# Substitutions in a minibinder against a fascin domain protein

The target is a fascin domain-containing protein from Nostocales.

Target sequence: MVFALGVFFTVGVNNAKAISLQGDNGQYLSRIRRGGIDAIEVAKPNLDPPFTSFDLVKLPDGKVALKADNGQYLSRIRRGGIDSIEAAKPQLDPPFTSFNLVKLPNWKVAFKADNGLYLSRIRRGAIDPVEAAKTDIDVFSQFTLDF

Starting binder sequence: MKTEQEKLYSQISFLMIDIMLAGSDELYEKAYPIYRKQHKKFIAGVEDLVEEYKAAVKELKEIEAKT

Structure prediction before any mutation:
């Protein structure tokens, strides 16, 4: 919980700040629970707190982590040859929970996972999971931060 | 091929990211309204904001310098 500024508030919260991330199709990244897995999908046409909110956490090595509304860190999880991004780690678990935040020449950012691949919207049937899948930054691996 | 307004907005956005990651609630609270005003105008497609965006960049750089 983040308190807006106020001289009279007791603050017992961490210093991480919540962000949302908008993909190339204008939709927001969201935690989506499917079959016991908390996947990260580009899924929400409008902000839908808390599921579209992530705490952006600076790591000592200059990388970042992202913490979802369920208190879990986003992590690369390899499933059946696919490197999915899931809200799956109750604690930081480097290198899988560590991402390079890359500022692009436009206002957008990319995130590079521990396997050297960029996080990307990937269309799979009717859903758009986020996967660590792109060797080079393309339109699907570019995100706009929204505070 | 970015317009000058788009280049300035990129600076505003990245300054805000850096200020947020610096971890000071005080500096974040000072920076956020400057960023948010310009973000809303950018998303809405408002034109002719180059001078306003230059001013926002200057203010955000001053805040970032304190981090």
């Amino acid at each position: 919980m983040v308190f807006a500024l106020g001289v009279f508030f007791t603050v017992g919260v961490n210093n991480a700040k919540a962000i949302s991330l908008q993909g190339d199709n204008g939709q927001y990244l969201s935690r989506i629970r499917r079959g016991g897995i908390d996947a990260i999908e580009v899924a929400k046409p409008n902000l839908d707190p808390p599921f579209t909110s992530f705490d952006l956490v600076k790591l000592p090595d200059g990388k970042v982590a992202l913490k979802a509304d369920n208190g879990q860190y986003l992590s690369r999880i390899r499933r059946g040859g696919i490197d999915s991004i899931e809200a799956a780690k109750p604690q930081l678990d480097p290198p899988f929970t560590s991402f390079n935040l890359v500022k692009l020449p436009n206002w957008k950012v990319a995130f590079k996972a521990d396997n050297g691949l960029y996080l990307s919207r990937i269309r799979r049937g009717a859903i758009d999971p986020v996967e660590a899948a792109k060797t080079d930054i393309d339109v699907f691996s570019q995100f706009t931060l929204d505070f | 091929m970015k317009t000058e307004q788009e280049k300035l907005y990129s600076q505003i956005s990245f300054l805000m990211i850096d200020i947020m990651l610096a971890g000071s609630d005080e500096l974040y609270e000072k920076a956020y309204p400057i960023y948010r005003k310009q973000h809303k105008k950018f998303i809405a497609g408002v034109e002719d904001l180059v001078e306003e965006y230059k001013a926002a960049v200057k203010e955000l750089k001053e805040i970032e310098a304190k981090t």

Every structure and every effect on binding described here is a computational prediction rather than a measurement.

## 1. I17M

I17M leaves predicted affinity about level with that of the starting binder, which serves as the reference until a mutant improves on it. In the binder's first helix, I17 lies against target L145 and F147. Methionine also reaches target L101 and K103, but binder R36 loses its polar bonds to the target's last two residues, perhaps cancelling the gain. Isoleucine stays.

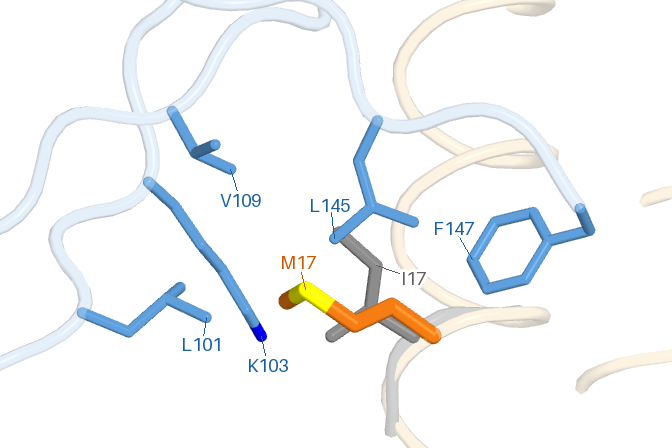
I17M beside target L101, K103, L145 and F147, with the old side chain gray, the new one orange and target residues blue. Here and below, any dashes link polar atoms that lie close in one sampled model; the text goes by what most predictions agree on, which may be fewer bonds.

## 2. S10D

The S10D mutant is predicted to bind more weakly and is set aside. Aspartate keeps this first-helix serine's hydrogen bonds to the backbone of target N106 and W107, but leans on N106 instead of the tryptophan. Binder F14 also parts from target W107, suggesting that a charge here disturbs the packing around that ring.

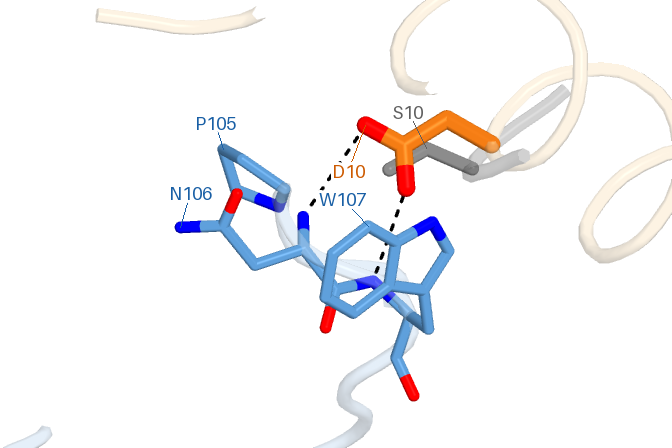
S10D beside target P105, N106 and W107.

## 3. F42Y

F42Y, in the second helix, is predicted to diminish binding and is not retained. Phenylalanine rests on target W107, whereas tyrosine makes no lasting target contact. Binder E6, S10 and F14 also stop packing against the tryptophan, so the added hydroxyl may be hard to accommodate in this cluster.

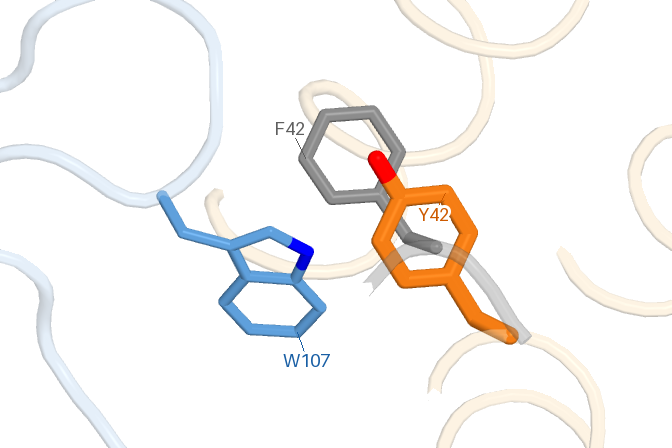
F42Y with target W107.

## 4. S10M + L21D

Predicted affinity decreases with S10M + L21D, and the reference stands. Methionine still touches target W107 but cannot reproduce serine's hydrogen bonds. Farther along the first helix, L21 fits against target L56, K58 and V64, while aspartate offers only a backbone hydrogen bond to K58. A carboxylate probably suits this largely nonpolar patch poorly, though either substitution could be responsible.

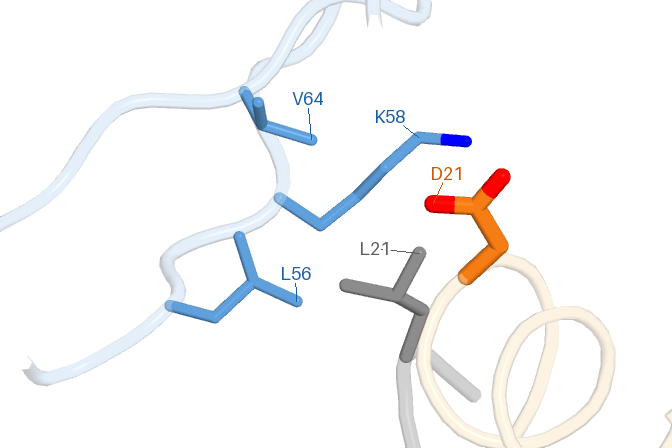
L21D beside target L56, K58 and V64.

## 5. Y28L + Y32L

Predicted binding is far weaker with Y28L + Y32L, so both second-helix tyrosines stay. In the reference, Y28 lies along target K17, and Y32 both contacts target F147 and hydrogen-bonds to its backbone. The mutant cannot be placed reliably on the target. Leucine lacks both ring and hydroxyl, but which loss matters, and at which position, is unresolved.

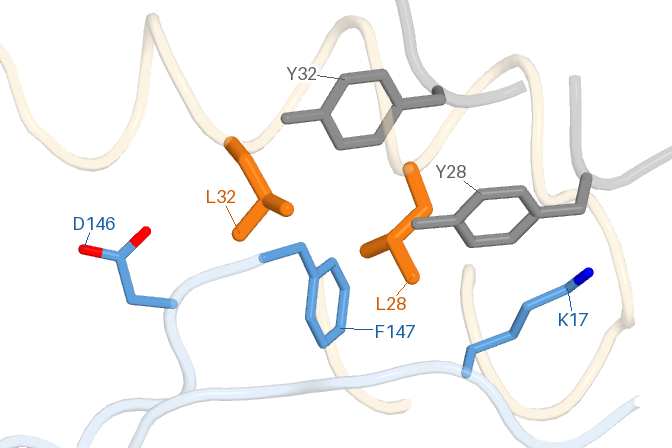
Y28L + Y32L laid onto the reference pose, with target K17, D146 and F147.

## 6. F42V

F42V is computed to be roughly neutral and is not carried forward. Valine preserves the contact with target W107, while contacts elsewhere are both gained and lost. Taken with F42Y, this suggests that nonpolar character matters more than an aromatic ring at binder position 42.

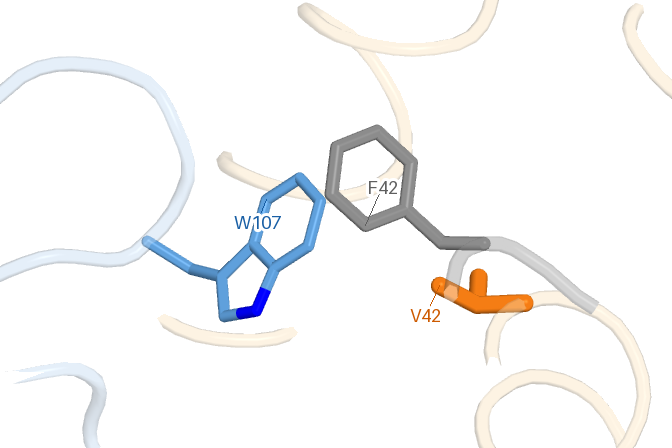
F42V with target W107.

## 7. S13W + I17W

S13W + I17W is computed to be unfavorable, leaving the reference unchanged. Binder S13 only grazes target W107, and I17 meets target L145 and F147. The two tryptophans spread over a wider surface that includes target L101, K103 and V109. However, binder D18 loses its salt bridge to target K103, and binder E6 and F14 leave target W107. The added bulk seems to displace useful interactions.

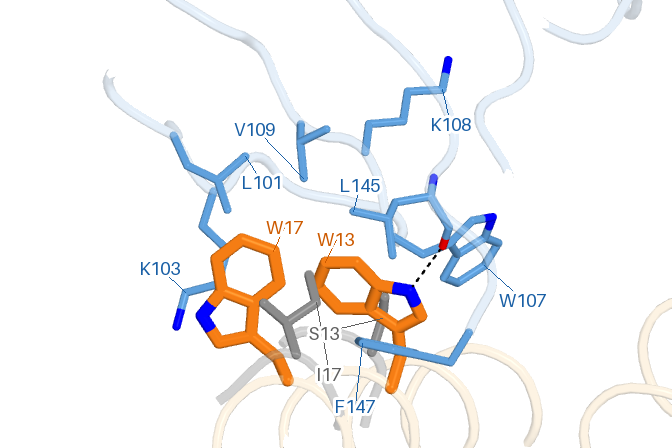
S13W + I17W among target L101, K103, W107, V109, L145 and F147.

## 8. Y9Q

The Y9Q mutant is predicted to bind much more weakly and is dropped. In the first helix, Y9 lies against target W107; with glutamine, no dependable model of the complex emerges. The broad aromatic face probably provides support that a flexible amide cannot.

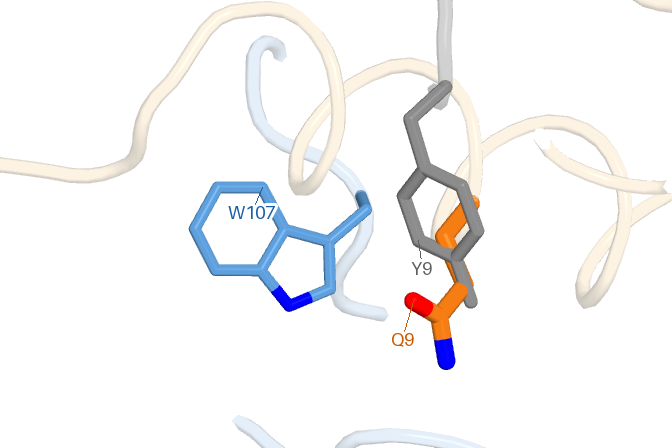
Y9Q laid onto the reference pose, with target W107.

## 9. Y35D

Predicted affinity decreases sharply with Y35D, so tyrosine is retained. This second-helix residue sits against target F147 in the reference, and the mutant's placement is uncertain. A short, charged side chain is presumably a poor partner for the target's phenyl ring.

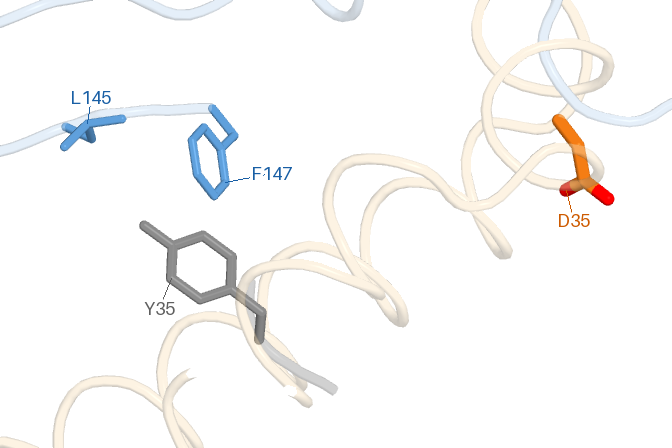
Y35D laid onto the reference pose, with target L145 and F147.

## 10. D18N

Predicted binding is essentially unchanged by D18N, and the reference keeps aspartate. The salt bridge from this first-helix position to target K103 becomes a hydrogen bond. A neutral polar partner appears sufficient for that lysine.

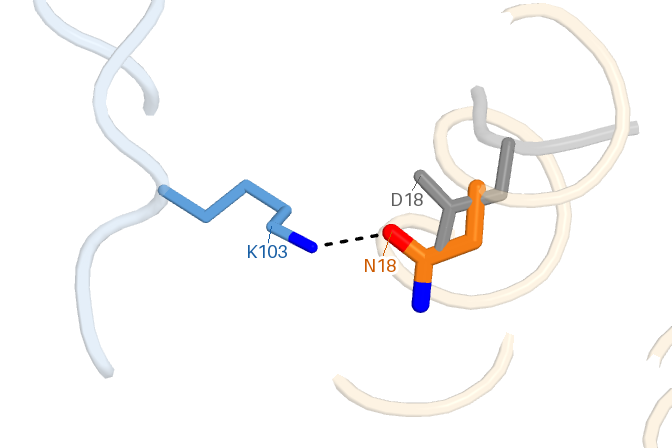
D18N with target K103.

## 11. F14Y + D18G

F14Y + D18G is predicted to diminish binding and is not adopted. Tyrosine keeps phenylalanine's contacts with target K103 and L104 but loses W107. Glycine gives up the salt bridge to target K103, and the binder shifts on the target. Glycine may also loosen the first helix, although the two substitutions' effects cannot be separated.

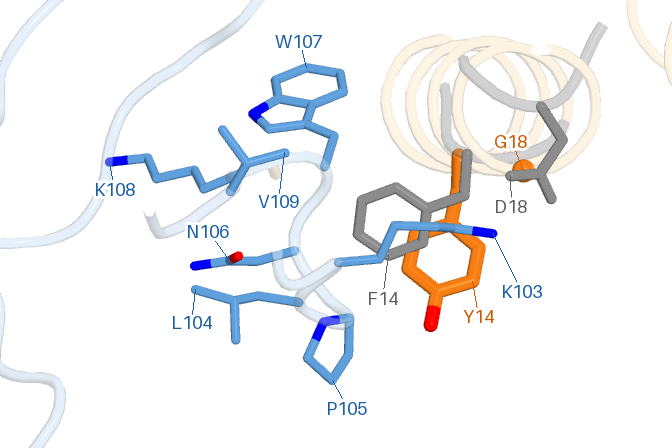
F14Y + D18G beside the target segment from K103 to V109.

## 12. K2L

The K2L mutant is predicted to bind more tightly and becomes the reference. In the loop at the binder's N terminus, lysine has no stable target partner. Leucine settles against target P105 and N106, plausibly extending the interface with a nonpolar side chain that is easier to remove from water.

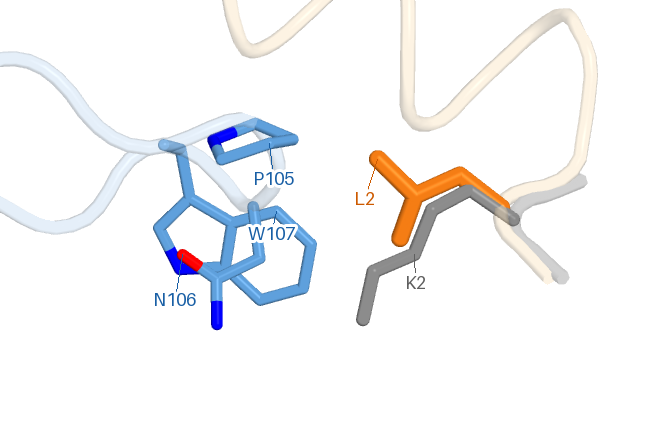
K2L beside target P105, N106 and W107.

## 13. F14N + R36K

Added to K2L, F14N + R36K is predicted to boost binding, and both substitutions enter the reference. Binder F14 touches target K103, L104, W107 and K108; asparagine packs only against K103 but hydrogen-bonds to the L104 backbone. In the second helix, K36 keeps arginine's salt bridge to target D146 and adds a hydrogen bond to the backbone of target F147. These bonds may outweigh the lost packing, but neither substitution can be credited alone.

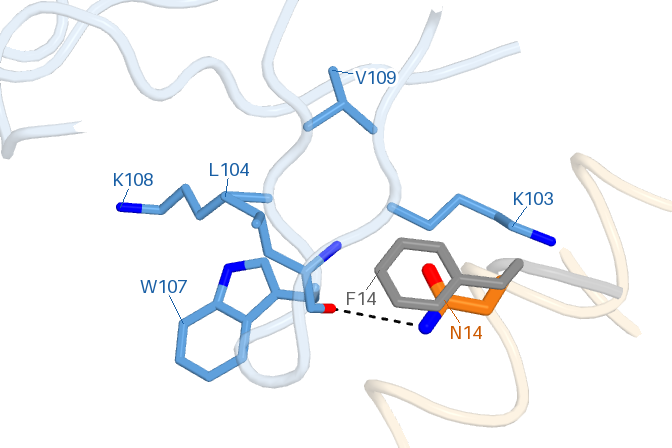
F14N beside target K103, L104, W107 and K108.

## 14. N14Y + I17Y

With N14Y + I17Y, predicted binding is weaker than for the new reference, which is kept. Y14 retains asparagine's partners and adds target W107 and K108. Y17 reaches target L56, L101 and L145 as well as isoleucine's partners, K103 and F147. Contacts elsewhere are exchanged, including a loss between binder Y28 and target F147, but the contacts do not clearly explain the outcome.

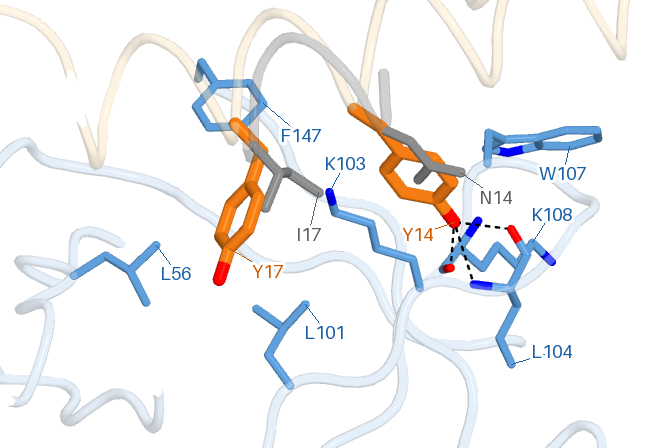
N14Y + I17Y among target L56, L101, K103, L104, W107, K108 and F147.

## 15. S10Y + M16Y

S10Y + M16Y is computed to be strongly unfavorable and is discarded. Binder S10 now hydrogen-bonds to the backbone of target P105 and W107; tyrosine touches both residues without those bonds. Farther along the first helix, Y16 meets target F147, as methionine does. The lost bonds are a plausible cause, though crowding at position 16 could contribute.

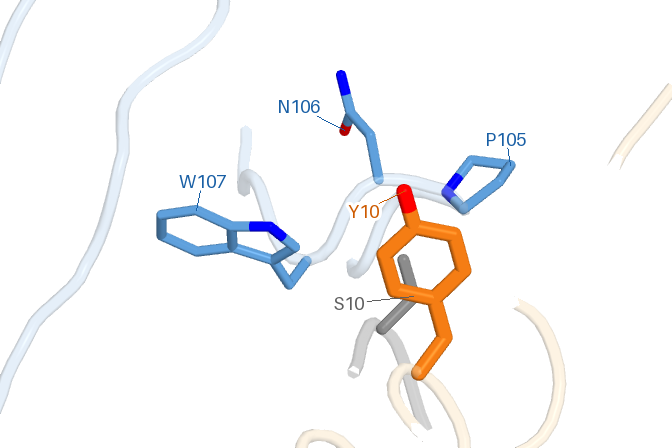
S10Y beside target P105, N106 and W107.

## 16. M20A

Predicted affinity increases with M20A, which is carried forward. This first-helix methionine contacts target A16, K17, L56 and F147, of which alanine keeps K17 and F147. Its binder neighbor L21 trades a backbone hydrogen bond to target K58 for renewed contact with target L56 and V64. The smaller side chain may let that leucine seat more closely.

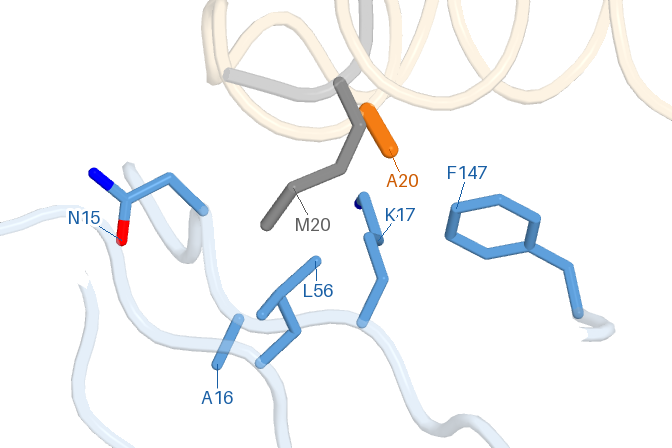
M20A beside target A16, K17, L56 and F147.

## The final design and what the target favors

The best design of the series is K2L + F14N + M20A + R36K. It is predicted to bind far more tightly than the starting binder, with a confidently modelled interface.

Final binder sequence: MLTEQEKLYSQISNLMIDIALAGSDELYEKAYPIYKKQHKKFIAGVEDLVEEYKAAVKELKEIEAKT

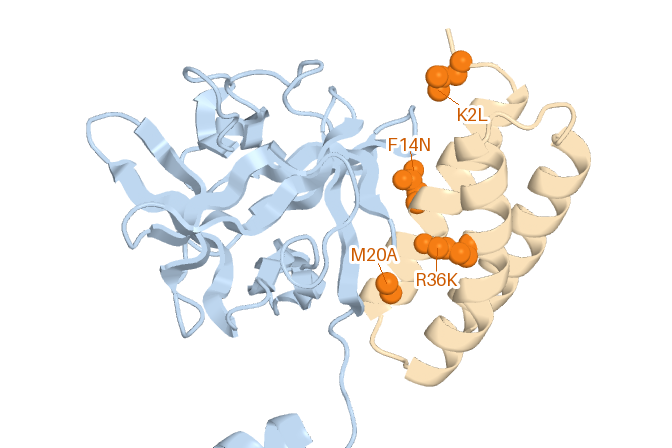
The final complex, with the target pale blue, the binder pale orange and side chains that differ from the start as orange spheres.

The predictions favor a binder that surrounds two aromatic target residues. Binder E6, Y9, S10 and F42 gather around target W107, while binder M16, I17, A20, Y28, Y32 and Y35 meet target F147. Tyrosine is preferred over the replacements tried at 9 and 35, and at 28 and 32 as a pair. Position 10 appears to need a small hydrogen-bonding residue, and position 42 a nonpolar one.

Around these centers, the predictions favor leucine at binder position 2 and alanine at 20, next to a leucine at 21 that can reach target L56 and V64. Position 17 accepts isoleucine or methionine. Target K103 accepts aspartate or asparagine at binder position 18, and binder N14 and K36 are favored together.

The predictions disfavor aspartate at binder positions 10 and 35, and tyrosine at 42. Every paired substitution that introduces tyrosine or tryptophan into the first helix is also computed to be unfavorable, even when it adds contacts. The modelled target appears to prefer a binder that keeps its existing tyrosines and uses modest side chains along the middle of that helix.